# Swap by swap: a minibinder on a DUF86 domain-containing protein

The target is a DUF86 domain-containing protein from a Desulfurococcaceae archaeon.

Target sequence: MSEVPVSCYSEALRLVKDAVDSYVKYRKDGRLSDLKHALASLLRSYVLLLEGRYLPELDLTNLASIALDKGIISRELYSDVVTANLILNGYLSSDLSFVEEVFNKLLDKLSKHDPYVSQQMYLFRY

Starting binder, a 77-residue minibinder: QFRFAGSPEGLRRVLDQAEAILARAEDVRDPDLRQLVDALRLLVDRVKERPDRATPRDERILAQLIRALEAGGVPAV

Modelled complex:
């Protein structure tokens, strides 16, 4: 993680901004697709920073699996993401507060990991 | 400070139900049901590893996964 190419870092920051913007949009429109996009963008930014290279298009569970394998998220948080994905895809009854909590836990954890992400949280959150 | 609000017996019963479903779900191939089975396996293993960290929300999610799998026909016992 110490040597991330500039292009990957710039893209990761754009993904964090996209995640926060999508989350704000979700808070206004209530659309599950906006919340799902917010989670996906956030996880992709984190994995991009960890891998230091571009990754193929992956779904939420695969992105979270990479983060778990790299030791960046706990088994508890991984389980939460898997559950959130099931809620977002309609396999479990909708408990959107749970999914919102998962997003905020991931955002908080990412901000502690990278100071530029922390700065983006401050500038674009609400 | 976090503590488990439900009973140890209640959590144990839900975990036993989940294990019974998981034992019969090994050959589930439907992608939708497979995701539910995998999520149930993950949550059961996590709770069993650290039952002192289990929450009432964990129990509710376990129950929801069990109900969803039963409604999907795996395993209707």
């Amino acid at each position: 993680m110490s040597e991330v190419p500039v292009s990957c870092y710039s893209e990761a920051l754009r993904l964090v901004k996209d995640a926060v913007d999508s989350y704000v949009k979700y808070r206004k429109d209530g659309r599950l697709s906006d919340l799902k996009h917010a989670l996906a963008s956030l996880l992709r930014s984190y994995v991009l920073l960890l891998e230091g290279r571009y990754l193929p298009e992956l779904d939420l569970t695969n992105l979270a699996s990479i983060a778990l394998d790299k030791g960046i998220i706990s088994r508890e948080l991984y389980s939460d993401v898997v559950t959130a994905n099931l809620i977002l895809n309609g396999y479990l009854s909708s408990d959107l507060s749970f999914v919102e909590e998962v997003f905020n836990k991931l955002l908080d954890k990412l901000s502690k990991h990278d100071p530029y992400v922390s700065q983006q949280m401050y500038l674009f959150r609400y | 400070q976090f503590r488990f609000a439900g009973s140890p017996e209640g959590l144990r019963r839900v975990l036993d139900q989940a294990e019974a479903i998981l034992a019969r779900a090994e050959d589930v191939r439907d992608p939708d049901l497979r995701q539910l089975v995998d999520a149930l396996r993950l949550l059961v293993d996590r709770v069993k590893e650290r039952p002192d960290r289990a929450t009432p929300r964990d129990e509710r999610i376990l129950a929801q996964l069990i109900r969803a799998l039963e409604a999907g026909g795996v395993p209707a016992v």

Every structure and binding effect below is computed, not measured, so any of them could turn out wrong.

## Q64, on helix 3

The first mutant is Q64R. In the starting design, which is the first parent, the binder's Q64 only grazes L92 and S93 of the target. I'd call Q64R a predicted loser for binding the target, so Q64 stays. The model doesn't settle on a reliable placement for R64, so there are no new contacts to read. My guess is that a longer, positively charged side chain suits the spot beside L92 poorly.

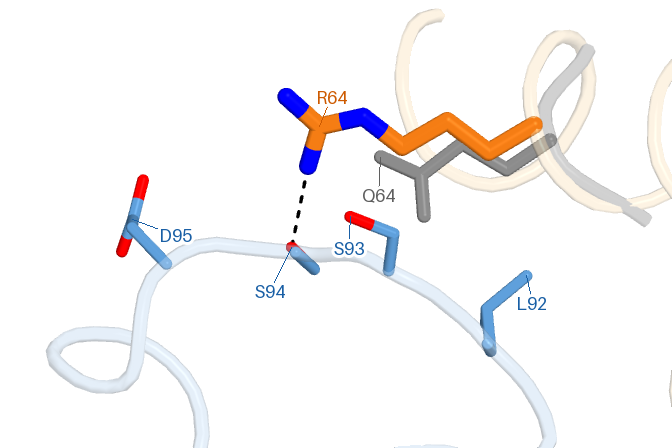
Q64R on the binder, old side chain gray and new one orange, with target residues L92, S93, S94 and D95 in blue. Throughout, dashed lines are the polar contacts of just the one model drawn; the text follows the consensus of the predictions, so the two can differ.

## Helices 2 and 3 together

Next, three swaps at once: D32R, E49R and I61A. In the parent, D32 (helix 2) hydrogen-bonds to the target's Y91 and packs against it, E49 (helix 2) forms a salt bridge with R75, and I61 (helix 3) packs on T83 and F98. The binder bearing all three is predicted to stick to the target worse than the parent, and it is dropped. The pose is unreliable again. E49R probably hurts, since it sets a positive charge where the partner was the target's own arginine, but the trio can't be split into shares.

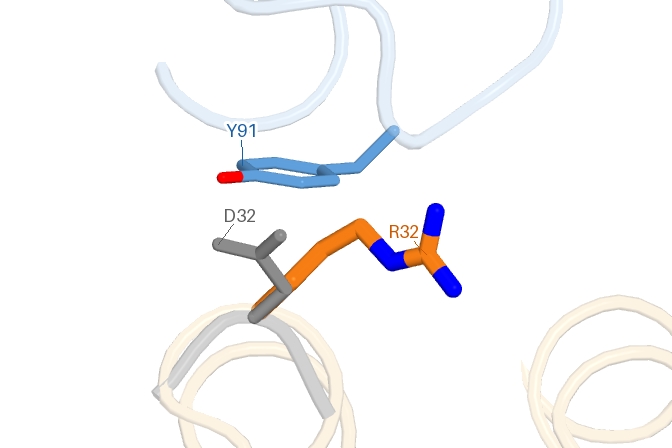
D32R laid onto the parent's pose, with the target's Y91.

Another triple: A39L, R46N and R57T. On helix 2, A39 lightly touches the target's V82 and L86, while R46 packs on E76. On helix 3, R57 packs on F98 and makes a salt bridge with E101. A39L, R46N and R57T on the binder: predicted binding far down vs. the parent, which carries on unchanged. No contacts can be trusted in this model either. Threonine has no charge to offer E101, a likely part of the loss, though the other two swaps could matter as much.

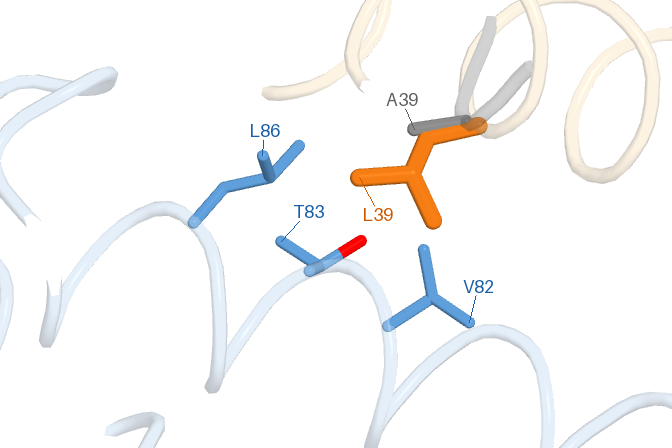
A39L laid onto the parent's pose, with target residues V82, T83 and L86.

Now Q35F, L42F and I61L. Q35 and L42 are both on helix 2, with Q35 packing on the target's L86 and L42 on Y78 and V82; I61 has the T83 and F98 contacts described above. Consider the three together: relative to the parent, the predicted affinity for the target is lowered by a wide margin, and the parent stays. There is no dependable pose. Two bulky rings may be too much for the space available, but nothing here says which swap does the damage.

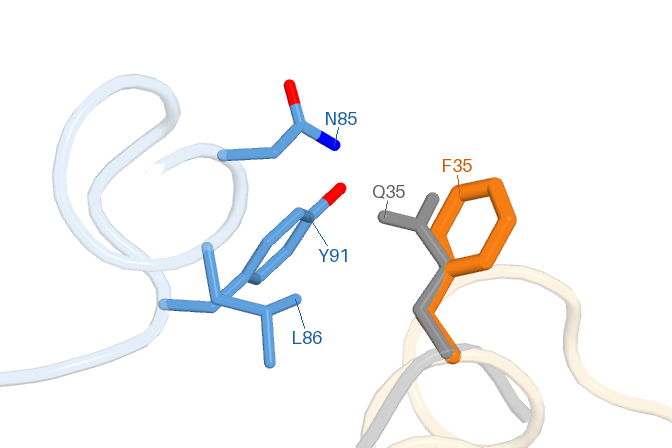
Q35F laid onto the parent's pose, with target residues N85, L86 and Y91.

## The Y91 side of helix 2

D32V is a single swap at the residue that hydrogen-bonds to Y91 and packs on it. I'd call D32V a predicted winner for binding the target, and it goes into the parent. V32 gives up the hydrogen bond but still packs on Y91. The likely reason is that an uncharged, greasy side chain is better company for an aromatic ring than a charged one.

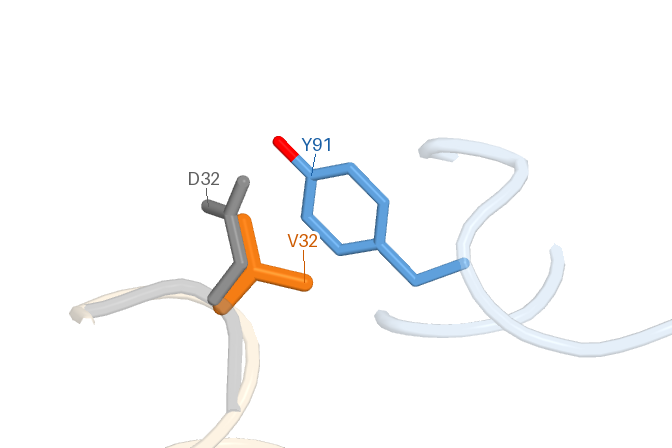
D32V beside the target's Y91.

Q35N comes next. In the current parent, Q35 makes light contact with the target's N85, L86 and Y91. The binder bearing Q35N is predicted to stick to the target far worse than the parent, so Q35 is kept. The model gives N35 no trustworthy placement. Asparagine has the same polar group on a shorter chain, so lost reach is a plausible cause.

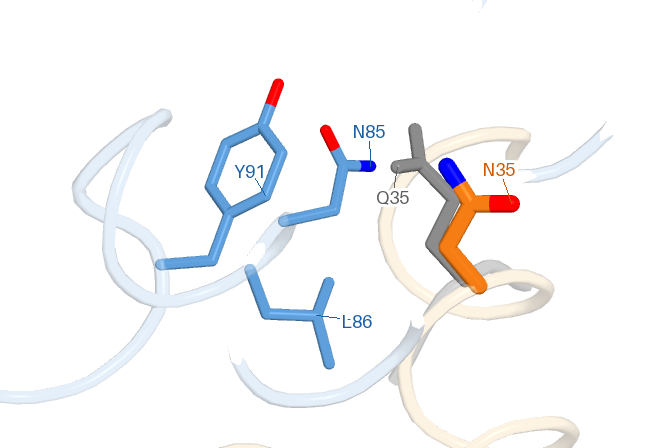
Q35N with target residues N85, L86 and Y91.

The next mutant combines V32D, R60K and E70Q. V32 packs on Y91, while R60 and E70, both on helix 3, have no steady contact with the target. V32D, R60K and E70Q on the binder: predicted binding down vs. the parent, which keeps V32. D32 recovers its hydrogen bond to Y91 and still packs there, K60 and Q70 remain without steady contacts, and R57 loses a hydrogen bond to the target's S97. The result agrees with D32V, where the same position was changed alone, but three swaps moved here, so V32D can't take all the blame.

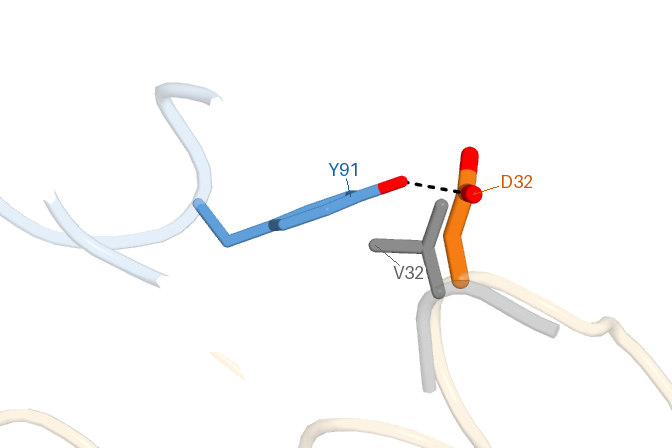
V32D beside the target's Y91.

## Helix 3, at Q64 and I61

Back to position 64 with Q64L. In this parent, Q64 packs on the target's L92. Consider Q64L: relative to the parent, the predicted affinity of this binder is strongly lowered, and Q64 remains. Again, no reliable pose comes out. Leucine ought to like L92, so grease alone isn't the answer; losing a polar group next to S93 may be the cost.

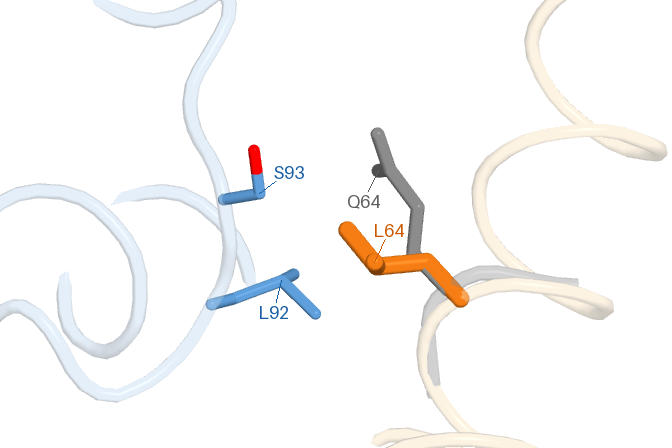
Q64L laid onto the parent's pose, with target residues L92 and S93.

I61M changes the residue that packs on the target's T83 and F98. I'd call I61M a predicted loser for binding the target, and I61 stays. M61 packs on the same two residues, so the contacts don't explain the drop. Methionine's longer, floppier chain may simply settle less well.

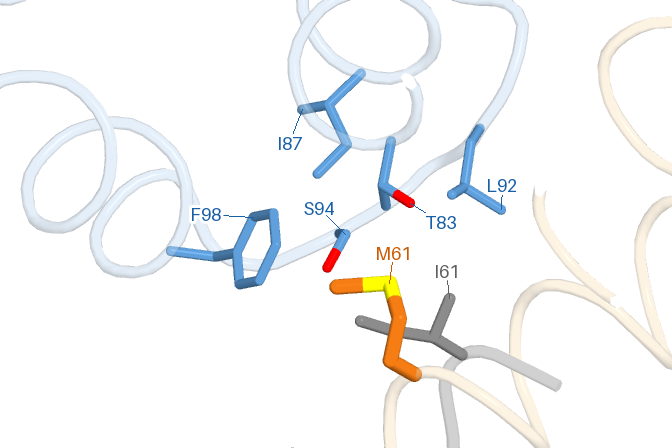
I61M with target residues T83, I87, L92, S94 and F98.

## The middle of helix 2, facing Y78 and V82

L42Q replaces a leucine that packs on the target's Y78, S79 and V82. The binder bearing L42Q is predicted to stick to the target far worse than the parent, so L42 is kept. Q42 has no dependable placement. A polar side chain is probably a poor stand-in for leucine against V82 and the ring of Y78.

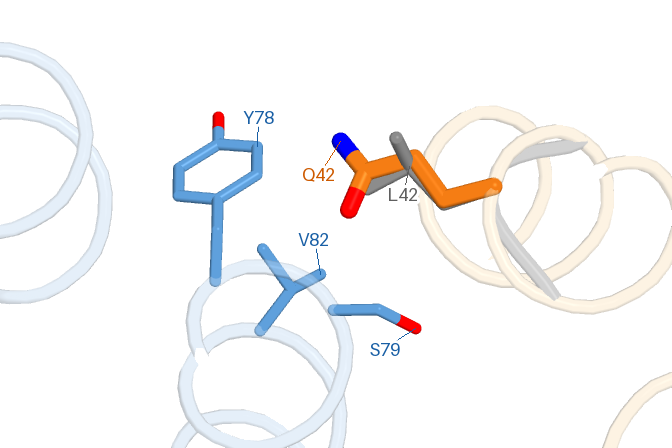
L42Q laid onto the parent's pose, with target residues Y78, S79 and V82.

D38H sits one helical turn before L42, and D38 has no steady contact with the target. D38H on the binder: predicted binding up vs. the parent, and it is carried forward. H38 hydrogen-bonds to Y78 and packs on Y78 and V82. Histidine offers both a ring and a polar group, which plausibly suits a tyrosine with a valine nearby.

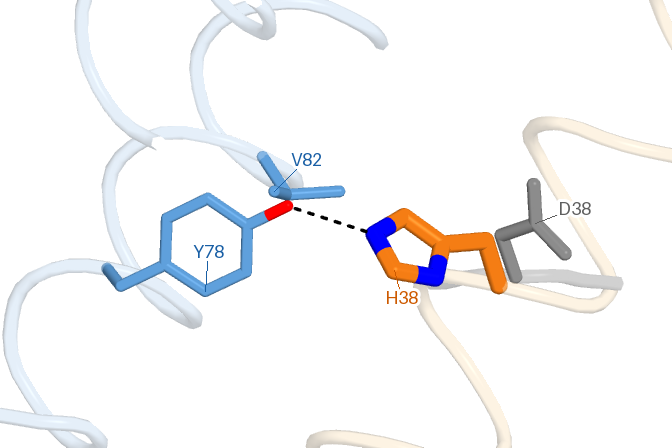
D38H with target residues Y78 and V82.

## The loop near the N-terminus

R3N is in a loop, where R3 makes no steady contact with the target. Consider R3N: relative to the parent, predicted affinity is neither raised nor lowered to any real degree, and R3 is kept. N3 doesn't touch the target either. The E49 to R75 salt bridge is missing from this model, yet the prediction hardly moves, and the contacts don't say why.

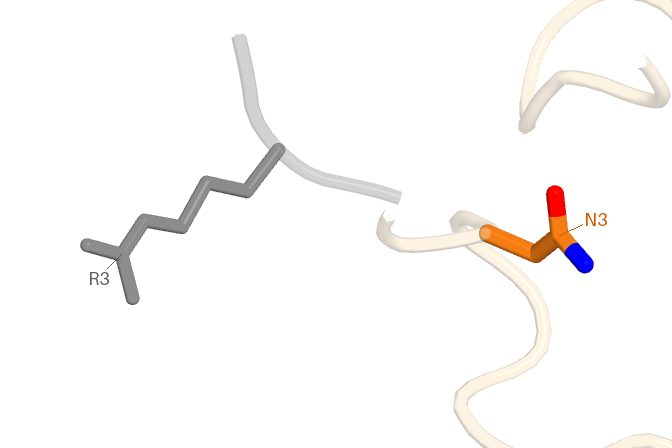
R3N, with the old binder laid onto the new pose and no target residue close enough to draw.

## The two helices around V82 and L86

This mutant carries L42F, R46I and L65F. L42 packs on Y78, S79 and V82, R46 on E76, and L65 (helix 3) on L92, all in the target. I'd call the trio a predicted loser for binding the target, and the parent stands. The binder also takes up a different pose: F42 packs on S65, L68 and Y78, I46 on R75, and F65 on S79 and V82. The two larger rings may not fit the parent's arrangement, but the shift blurs any position-by-position reading.

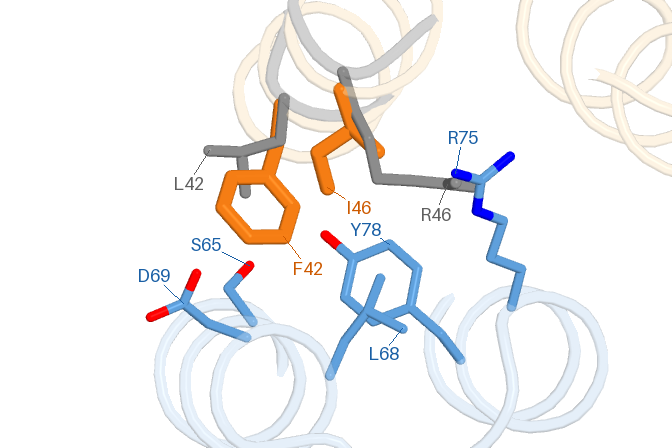
L42F and R46I, with the old binder laid onto the new pose and target residues S65, L68, D69, R75 and Y78.

A39G trims a small residue that lightly touches the target's V82, T83 and L86. The binder bearing A39G is predicted to stick to the target about as well as the parent, and A39 stays for now. G39 still brushes V82 and L86, and L36 next door on helix 2 now packs on Y91. Alanine to glycine is a tiny change in size, in keeping with a flat result.

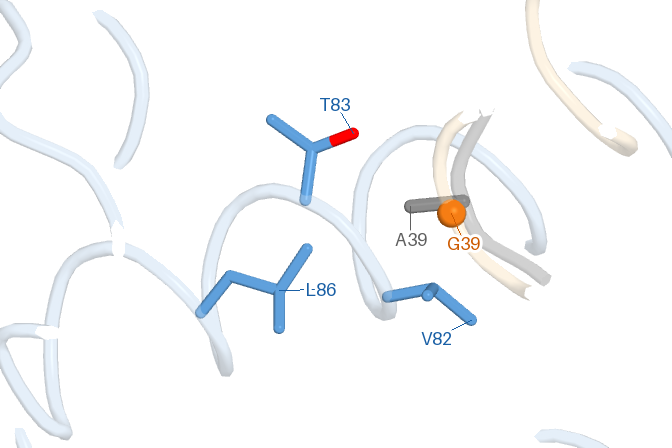
A39G with target residues V82, T83 and L86.

Then L42M, R60D and I61M together. L42 and I61 have the packing already described, and R60 now grazes the target's D95. L42M, R60D and I61M on the binder: predicted binding far down vs. the parent, which is unchanged. M42 keeps Y78 and S79 but loses V82, M61 trades F98 for I87, and D60 only skims S93. Q64 gains packing on L92 and S93, without rescuing the mutant. A negative charge near D95 is one likely cost, and I61M was already unfavorable alone, but the shares are unknown.

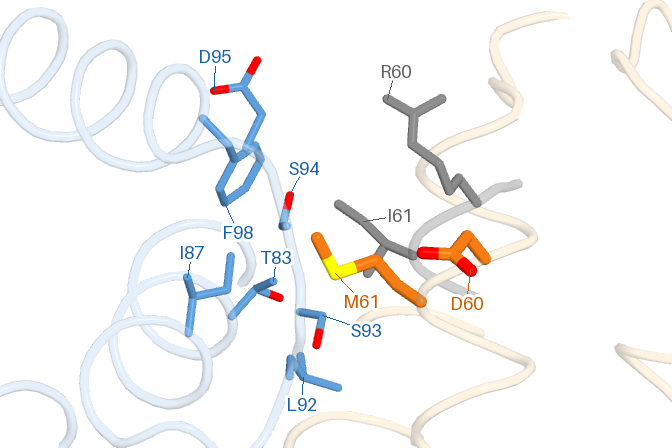
I61M and R60D with target residues T83, I87, L92, S93, S94, D95 and F98.

V37I, A39G and L65Y make the next triple. V37 (helix 2) has no steady target contact, A39 has its light ones, and L65 packs on L92. Consider the three together: relative to the parent, the predicted affinity for the target is raised, and all three are carried forward. Y65 hydrogen-bonds to T83 and packs on T83, L86 and L92. L36 packs on Y91 and L92, Q64 packs on S93, G39 just touches V82, and I37 still has no steady contact. A39G was flat alone, so L65Y, with its ring and polar group, looks the likeliest contributor, though it was never tried by itself.

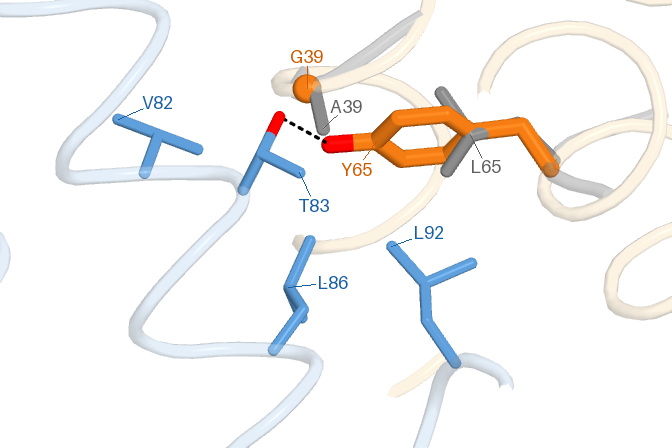
L65Y and A39G with target residues V82, T83, L86 and L92.

Finally, Q35F, G39A and L42I. Q35 lightly touches N85, L86 and Y91, G39 touches V82, and L42 packs on Y78, S79 and V82. I'd call this trio a heavy predicted loser for binding the target, and the parent is retained. F35 packs on T61 and L86, A39 brushes V82 and L86, and I42 loses V82. H38 also loses its hydrogen bond to Y78 and its packing on V82. The bulky, nonpolar F35 may disturb the helix, but the three swaps can't be separated.

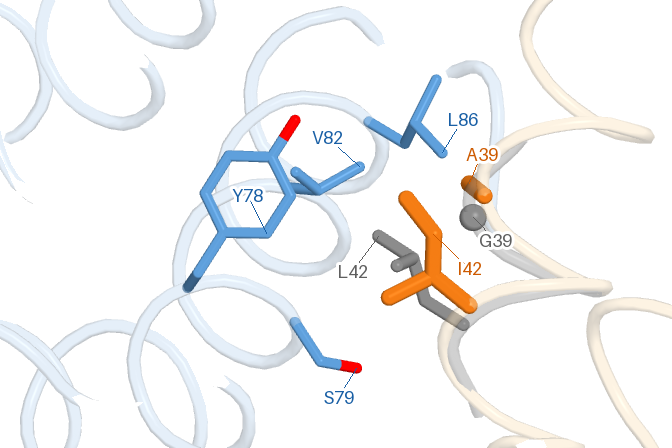
L42I and G39A with target residues Y78, S79, V82 and L86.

The best design overall is therefore the parent with D32V, D38H, V37I, A39G and L65Y, predicted to bind far better than the starting one.

Final binder sequence: QFRFAGSPEGLRRVLDQAEAILARAEDVRDPVLRQLIHGLRLLVDRVKERPDRATPRDERILAQYIRALEAGGVPAV

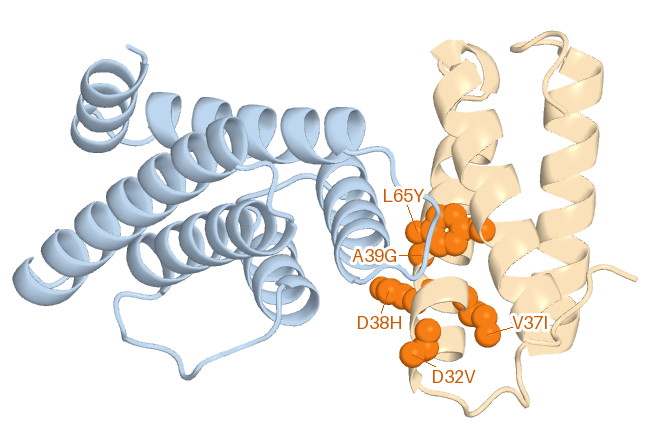
The whole final complex, target pale blue and binder pale orange, with the side chains that differ from the start as orange spheres.

## What this target wants from a binder

The predictions favor a greasy stripe on helix 2. Position 32 wants a small nonpolar side chain against Y91, and L42 should stay leucine against Y78, S79 and V82: glutamine fails alone, while phenylalanine, methionine and isoleucine appear only in losing combinations. Between them, H38 adds a ring and a hydrogen bond at Y78. Position 39 tolerates alanine or glycine; leucine there was tried only in a losing trio.

Not every contact should be greasy. Q35 and Q64 are best left as glutamine, since shortening Q35, or making Q64 charged or nonpolar, is predicted to cost binding. On helix 3, I61 fits T83 and F98 better than methionine does, and tyrosine at 65 looks good for T83, L86 and L92, with the caveat that it arrived in company.

For charge, the models pair E49 with R75, R46 with E76, and R57 with D95 and E101. Keeping those signs is sensible, but the support is indirect: these positions were changed only in groups, and the R3N model lost the E49 pair at no clear cost. Avoid reversing them, and avoid crowding helix 2 with large rings.